Scientist: The target is a DUF3598 family protein from Oscillatoriales: MPSQWNNLLQNLGEWHGSFTRFSPQGEELEDTPMVVSLEGVNNNQAIHMVVRRLPPGQPPQEKVLDFSSLSRGALFFPNGAFSQGSLQWSPFAEFGAELGLINESRRMRLVQMFNKESKLEFISLVREKLAGTDTPERNPLTVEQLLGEWQGEAMSIYPDFSSPETFATRLHIRREGENRLHQELKFGDRAIASTAKINGSTLLFDRKSWVSSPVL

The starting binder is a nanobody, numbered sequentially along its chain: QVQLQESGGGLVQAGGSLRLSCTASGRTDSLNTMGWFRQAPGKEREFVATVGWSGGYTDYADSVKGRFTISRDNAKNTVYLQMNSLKPEDTAVYYCAAELFDRDEFLQAFQYWGQGTQVTVSS

Folding the sequences together gives this model.
């Protein structure tokens, strides 16, 4: 298995897109054009990362983030996808999580930020493409396009030295009545089920339940 | 920008103890996590211990669990590594590292490093 650092290197490049902030209820609050670049330095042993925000009608904002070691809250997969999450919680600290997916020359990231009262404050969606590419975004999905059975694989990566585990997955999505959606994800001997209210193109999930095999 | 300054390294006999300190200065209002790494001659830098700056989290490499304790003093912007029951295998340069919290670009990585302090454990 490649190292976490080597997996990170698939994120190298200059990414163009925007930061779209949403309220916890899914209302779009702002959309800020941006350029984020990750450059390997010292033979890819360190990353020079530059985040440029380009708010309309305002001067560009630039932030430089140099680093050479990931924290234990960062998990990078062999295909370049990643998950980052705060490993600390306290009643006086913010915390957050980020998921990232790369497909060819496009990348999508989702950030969830929780305030000092442990309540979701906002969600940021980051949709981006590599500089010099012309790959368009896909059209927004409809609920009808999500329905059905989806087969795939899940990989679990552990912060200790445990070997990664891979599971076949099955995701079943169906409509329940006119304005609700049910989903069930099975992997290994575990299952996660949840329901959502359909509001146009928005799914508002109200709970999830853990369903596992009876005593085995 | 954050600057990190280690102190407390030295020579100690096996079974002994040392306490390392690392003080952060500069833009310390964004500190998220501080920790310690070490590098023995001819080996890669390895994780030793980390502590969340808000106090809800500590983590240790398996090789030091039960012997080393990390702690922090937020008022002094200082992290400590208490090293007990030292072994010759603990001989290394110990580096302090820091991760900043960034609400806009969420990154879980150590961005700042100290110069290192030598710890030598004699048999």
């Amino acid at each position: 298995m490649p190292s976490q650092w080597n997996n990170l290197l698939q994120n190298l490049g200059e990414w163009h897109g925007s930061f779209t902030r949403f309220s916890p209820q899914g209302e779009e609050l702002e959309d800020t054009p941006m350029v984020v670049s990750l450059e390997g330095v010292n033979n890819n042993q360190a990353i020079h990362m530059v985040v440029r925000r380009l708010p309309p009608g305002q001067p560009p904002q630039e932030k430089v983030l140099d680093f050479s070691s990931l924290s234990r809250g960062a998990l990078f997969f062999p295909n370049g996808a990643f998950s980052q999450g705060s490993l600390q919680w306290s009643p006086f600290a913010e915390f957050g999580a980020e998921l990232g997916l790369i497909n060819e020359s496009r990348r999508m990231r989702l950030v969830q930020m929780f305030n000092k009262e442990s309540k979701l404050e906002f969600i940021s969606l980051v949709r981006e493409k590599l500089a010099g590419t012309d790959t368009p975004e896909r059209n927004p999905l409809t609920v009808e396009q999500l329905l059905g059975e989806w087969q795939g694989e899940a990989m679990s990566i552990y912060p200790d030295f445990s070997s990664p585990e891979t599971f076949a997955t099955r995701l079943h999505i169906r409509r329940e009545g006119e304005n609700r959606l049910h989903q069930e994800l099975k992997f290994g001997d575990r299952a996660i089920a949840s329901t959502a209210k359909i509001n146009g193109s928005t799914l508002l999930f109200d709970r999830k339940s853990w369903v596992s095999s009876p005593v085995l | 920008q954050v600057q990190l300054q280690e102190s407390g390294g030295g020579l100690v006999q096996a079974g002994g103890s040392l306490r390392l300190s690392c003080t952060a200065s500069g833009r310390t209002d964004s500190l998220n996590t501080m920790g310690w790494f070490r590098q023995a001659p001819g080996k890669e830098r390895e994780f030793v211990a980390t502590v969340g700056w808000s106090g809800g989290y500590t983590d240790y490499a398996d090789s030091v669990k039960g012997r080393f304790t990390i702690s922090r003093d937020n008022a002094k912007n200082t992290v400590y590594l208490q090293m007990n029951s030292l072994k010759p295998e603990d001989t290394a340069v110990y580096y302090c590292a820091a991760e900043l919290f960034d609400r806009d670009e969420f990154l879980q990585a150590f961005q700042y490093w100290g110069q290192g302090t030598q710890v030598t454990v004699s048999s």

Every structure and binding effect we discuss is computed rather than measured.

Is the nanobody predicted to bind better with D59A and F101H?

Colleague: No, far worse. The replacements remove Asp59's salt bridge to target Arg72 and the phenyl ring resting against target Glu94 and Met113. No reliable complex emerges, and either loss could be responsible.

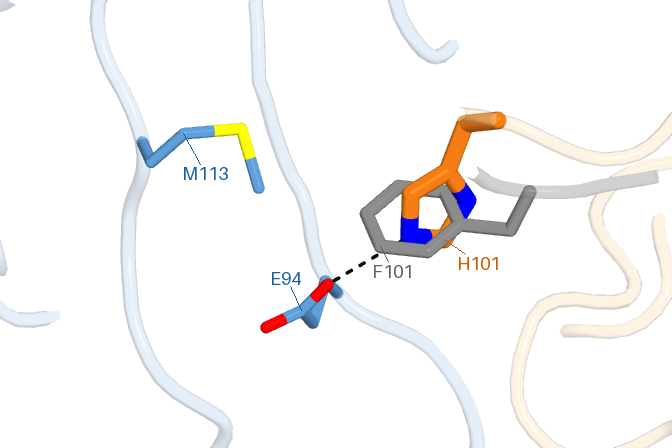
F101H beside target Glu94 and Met113, with the old side chain gray, the new one orange and target residues blue. Dashes in these pictures mark polar contacts in a single prediction; the discussion ignores those that don't recur across predictions.

Scientist: Does a variant with N32P and Y57D retain, exceed or fall short of the starting design's predicted binding?

Colleague: It falls far short, with no dependable placement on the target. In CDR2, Tyr57 lies against target Leu87 and Gln88, which a short, charged aspartate may cover poorly. Asn32 has no stable target contact, though proline could distort its loop, CDR1.

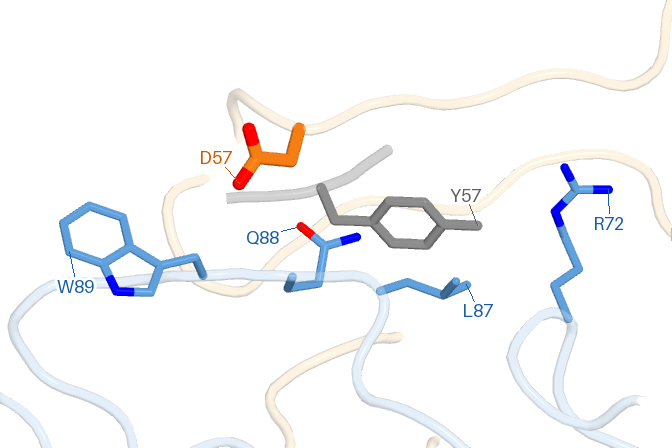
Y57D with target Arg72, Leu87, Gln88 and Trp89.

Scientist: After G52F and F106W, how well should it bind?

Colleague: Less well, the prediction says. Phe52 in CDR2 reaches target Leu87 and Gln88, while binder Tyr57 loses Leu87. In CDR3, Trp106 keeps the backbone hydrogen bond to target Gln84 and stays against Gly85, Gly96 and Ala97, but trades packing with Gln84 for Met113. Either larger side chain may crowd its surroundings.

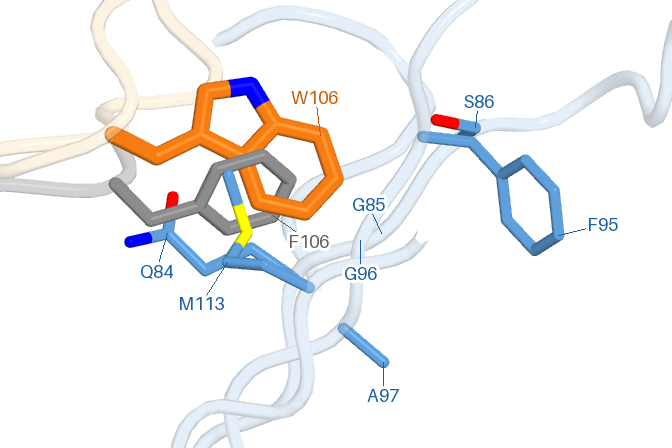
F106W among target Gln84, Gly85, Gly96, Ala97 and Met113.

Scientist: True or false: F101M with L107R weakens predicted binding.

Colleague: True, greatly, and the binding geometry becomes uncertain. Leu107 in CDR3 sits against target Leu65 and Phe67, a hydrophobic patch that probably disfavors arginine's charge. The binder also gives up Phe101's ring beside target Glu94 and Met113, so the effects cannot be separated.

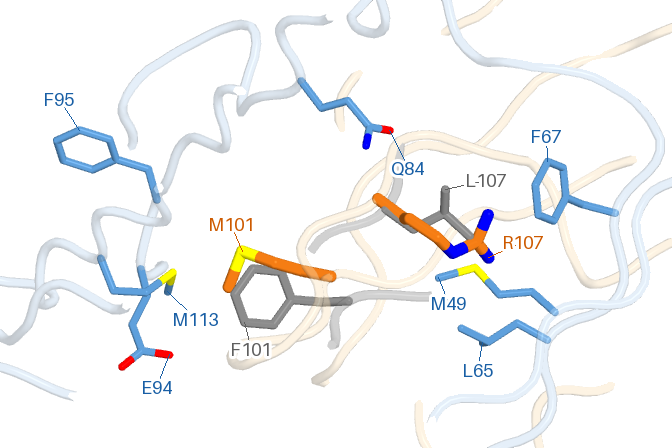
F101M and L107R with target Leu65, Phe67, Glu94 and Met113.

Scientist: Tell me what G55S and R103K do to affinity.

Colleague: They raise predicted affinity. Gly55 in CDR2 only grazes target Gln88, whereas serine hydrogen-bonds to it. Lys103 in CDR3 preserves arginine's salt bridges to target Glu94 and Glu121 and adds packing against Phe122. Binder Phe106 also gains target Met113, although some packing disappears elsewhere. Either replacement may help, and both carry forward in the best design so far.

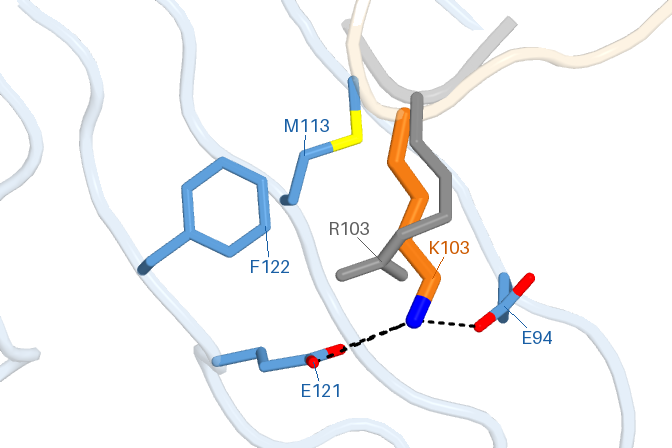
R103K with target Glu94, Met113, Glu121 and Phe122.

Scientist: Should K103R with D104W be considered a downgrade from that design?

Colleague: Yes, a large predicted downgrade. The restored Arg103 still pairs with both target glutamates. Trp104 spreads across target Val51, Arg53 and nearby residues, but sacrifices aspartate's salt bridge to target Arg21 and backbone hydrogen bond to Arg53. The binder shifts, bringing its Arg27 near the similarly charged target Lys63. Losing an acid beside this basic patch seems the likelier cause.

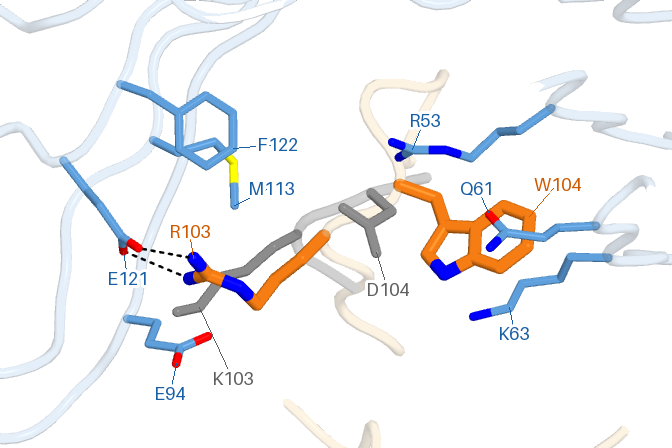
K103R and D104W with target Arg53, Lys63, Glu94 and Glu121.

Scientist: Does modelled binding improve with F106P and Q108M?

Colleague: No, it worsens. Pro106 touches target Glu98 and Val111 but abandons the surface around Gly85, Gly96 and Ala97. Met108, also in CDR3, keeps the backbone hydrogen bonds to target Ser71 and Gln84, which suggests the missing aromatic ring matters more.

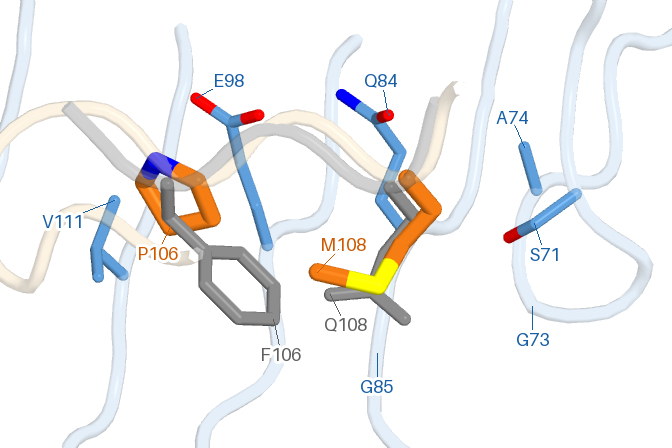
Q108M and F106P with target Ser71, Gln84, Glu98 and Val111.

Scientist: How do S54T and F101I compare with the best design so far?

Colleague: Predicted binding falls far short, and no trustworthy arrangement appears. Ser54 in CDR2 normally touches target Ala93, while Phe101 lies against target Glu94, Phe95 and Met113. Branched isoleucine may be a poor substitute for a flat ring, though threonine could contribute.

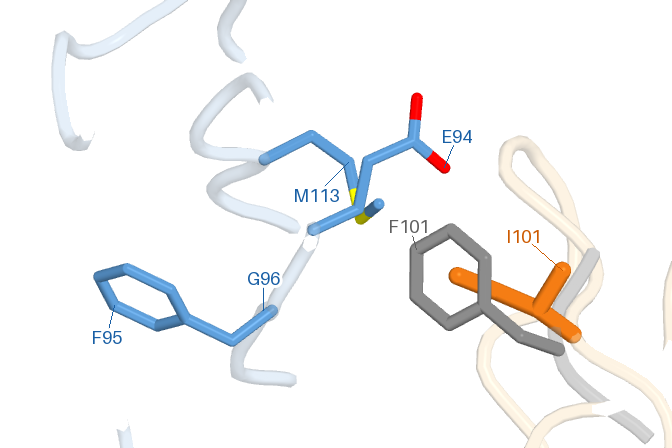
F101I with target Glu94, Phe95, Gly96 and Met113.

Scientist: How well is it expected to bind after F101P and F110Y?

Colleague: Much less well, with no convincing modelled complex. Proline removes the aromatic ring at binder position 101 and constrains CDR3. Further along, Phe110 pairs its backbone with target Ser69 and rests against Leu70 and Ser71. Whether an added hydroxyl fits there remains unclear.

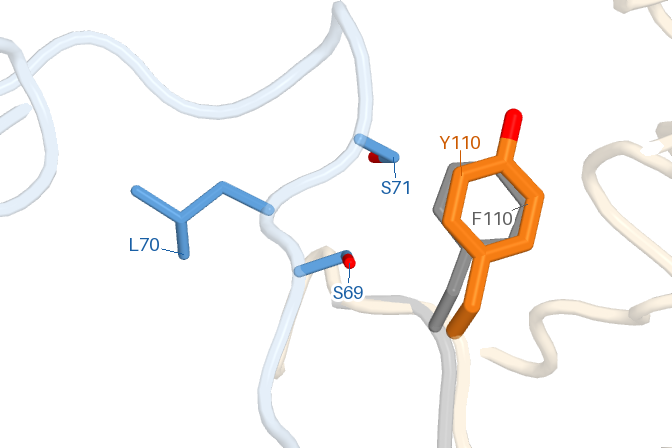
F110Y with target Ser69, Leu70 and Ser71.

Scientist: True or false: Y57R with F106L makes a weaker binder.

Colleague: True, it is predicted to be much weaker. Arg57 contacts target Ser90 instead of Gln88. Leu106 keeps target Gly96, Ala97 and Glu98 but loses Gln84, Gly85 and Met113, so hydrophobicity alone may not suffice. The binder also moves, breaking its Asp59 salt bridge to target Arg72.

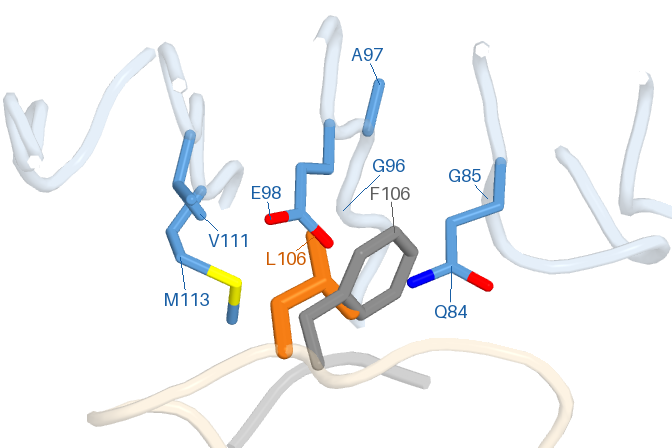
F106L with target Gln84, Gly85, Gly96, Ala97 and Met113.

Scientist: What do D102L, F106P and L107F do to affinity?

Colleague: They lower computed affinity sharply. Leu102 exchanges a salt bridge to target Lys63 for packing against Leu65. Pro106 again leaves the target's glycines, and Phe107 keeps target Phe67 but trades Leu65 for Met49 and Gln84. The binder shifts and its Lys103 loses target Glu121, so the disruption extends beyond these CDR3 replacements.

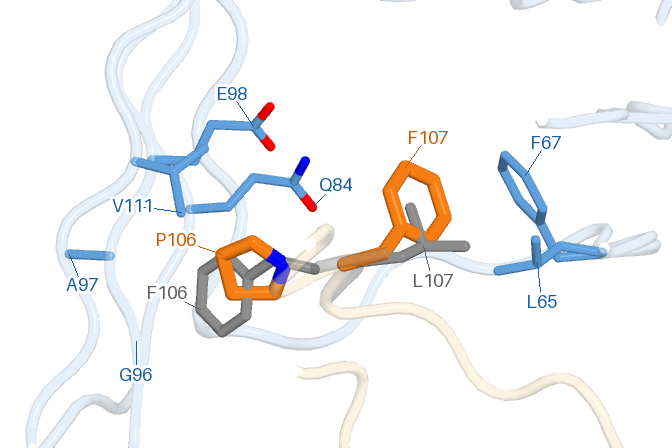
F106P and L107F with target Leu65, Phe67, Gln84 and Gly96.

Scientist: Would F106P with Q108F count as a downgrade?

Colleague: Yes, a steep one in the predictions. Phe108 preserves the backbone bonds to target Ser71 and Gln84, but Pro106 touches only target Val111. Binder Glu105 loses its salt bridge to target Arg53 and approaches target Glu98, so repulsion may compound the lost packing.

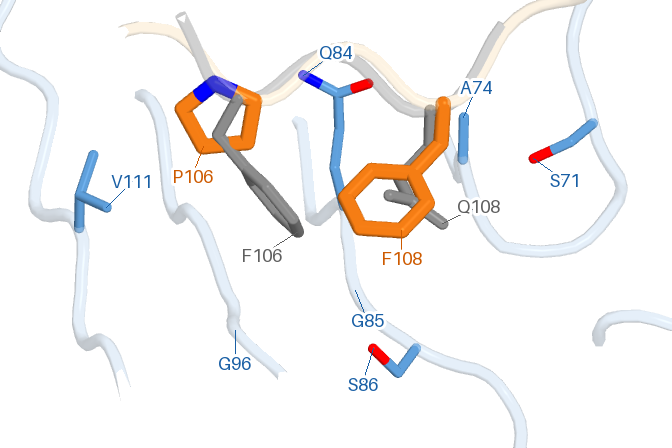
Q108F and F106P with target Ser71, Gln84, Gly85 and Val111.

Scientist: Does it bind better with G52Y and F106R?

Colleague: No, predicted binding is far worse. Tyr52 gains packing with target Ser86 and Leu87 and a hydrogen bond to the latter's backbone. Arg106, however, lies against target Glu98 and Val111, leaving the glycines uncovered, and binder Asp104 and Glu105 lose their bonds to target Arg53. Those losses plausibly outweigh the gains.

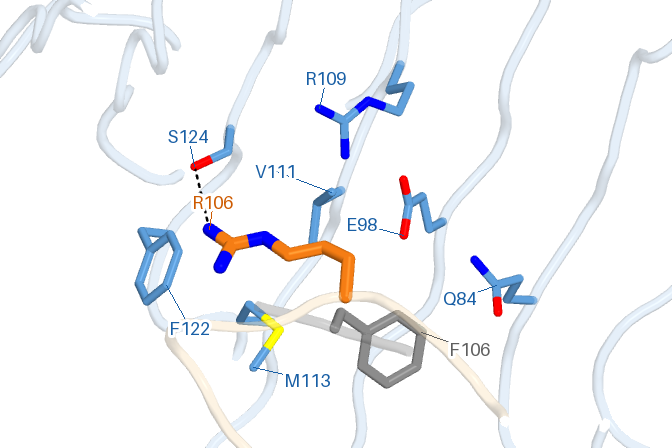
F106R with target Gln84, Glu98, Val111 and Met113.

Scientist: With T33E and S54R, does it match, exceed or trail the best design so far?

Colleague: It exceeds it in predicted binding, so both replacements stay. Glu33 in CDR1 just brushes target Ser71, whereas threonine has no lasting contact. Arg54 touches target Ala93 as serine does, and binder Tyr57 regains target Leu87. These small changes do not clearly explain the gain.

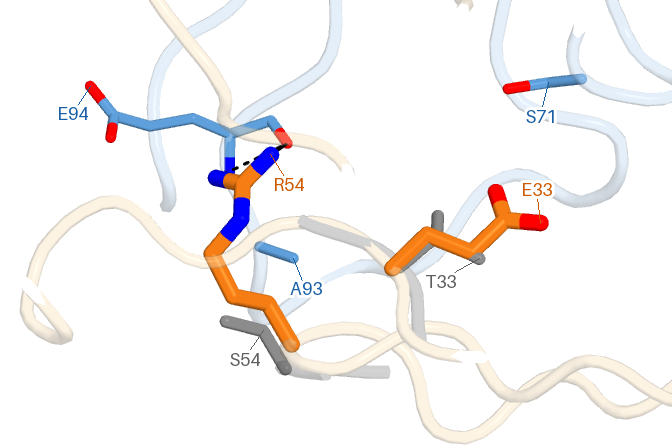
S54R and T33E with target Ser71, Ala93 and Glu94.

Scientist: After E105Y and F106L, how well does that design bind?

Colleague: Far less well, according to the prediction. Tyr105 keeps target Val51 but loses glutamate's salt bridge to Arg53 and contact with Lys63. Leu106 again misses target Gln84 and Gly85. Both charge pairing and fit probably suffer.

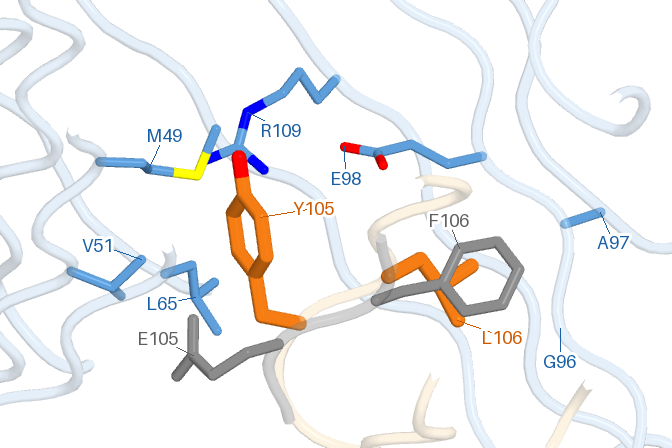
F106L and E105Y with target Val51, Gly96, Ala97 and Glu98.

Scientist: True or false: E99N, F106Y and Q108E together weaken binding.

Colleague: False, predicted binding strengthens, and all three are kept. Tyr106 preserves phenylalanine's packing and adds hydrogen bonds to the backbones of target Gly85 and Gly96, presumably through its hydroxyl. Glu108 retains the backbone bonds to target Ser71 and Gln84. Asn99 gives up glutamate's hydrogen bond to target Ser71, while binder Glu33 gains one. Tyrosine is an attractive explanation, but no variant isolates it.

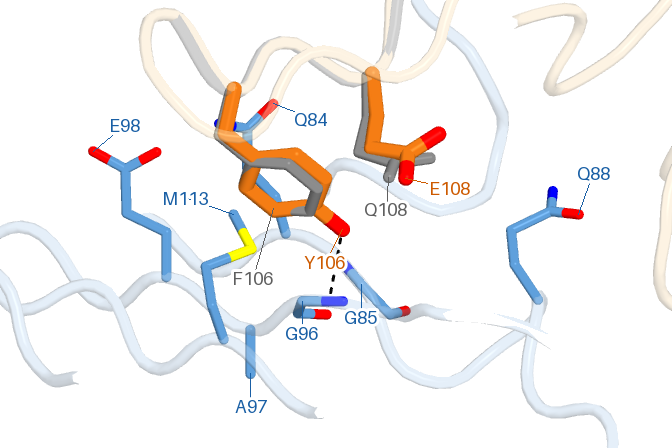
F106Y and Q108E with target Gln84, Gly85, Gly96 and Met113.

Scientist: Which design is best overall?

Colleague: The one carrying T33E, S54R, G55S, E99N, R103K, F106Y and Q108E. It has a confidently modelled interface and is predicted to bind far better than the start: QVQLQESGGGLVQAGGSLRLSCTASGRTDSLNEMGWFRQAPGKEREFVATVGWRSGYTDYADSVKGRFTISRDNAKNTVYLQMNSLKPEDTAVYYCAANLFDKDEYLEAFQYWGQGTQVTVSS

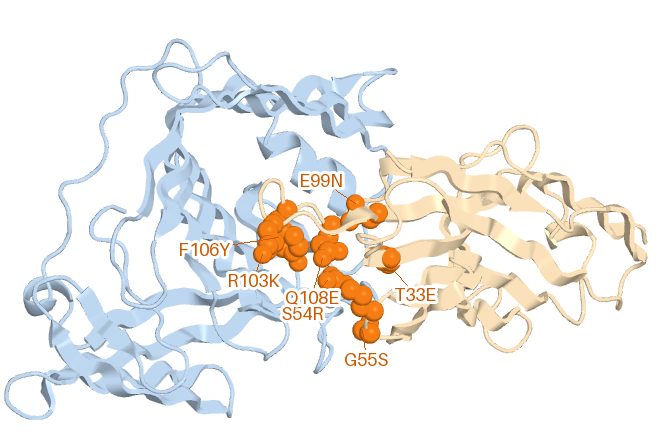
The whole final complex, with the target pale blue, the binder pale orange and side chains that differ from the start as orange spheres.

Scientist: What does this target want from a binder?

Colleague: The predictions favor an interface carried by CDR3, although replacements always come in groups, so individual preferences are inferences. Binder position 106 suits tyrosine or phenylalanine, whose ring can lie close to the backbone at target Gly85 and Gly96. Binder Phe101 covers target Phe95 and Met113, and binder Leu107 meets target Leu65 and Phe67.

Around that core, they favor matched charges: acids at binder positions 102, 104 and 105 facing target Lys63, Arg21 and Arg53, a base such as lysine at 103 facing target Glu94 and Glu121, and Asp59 facing target Arg72. Binder positions 108 and 110 pair backbone to backbone with target Ser71 and Ser69, and the bond at 108 survives several different side chains.

The predictions argue against replacing binder Phe101, putting proline, leucine, arginine or tryptophan at 106, charging position 107, or trading those acids for hydrophobic bulk.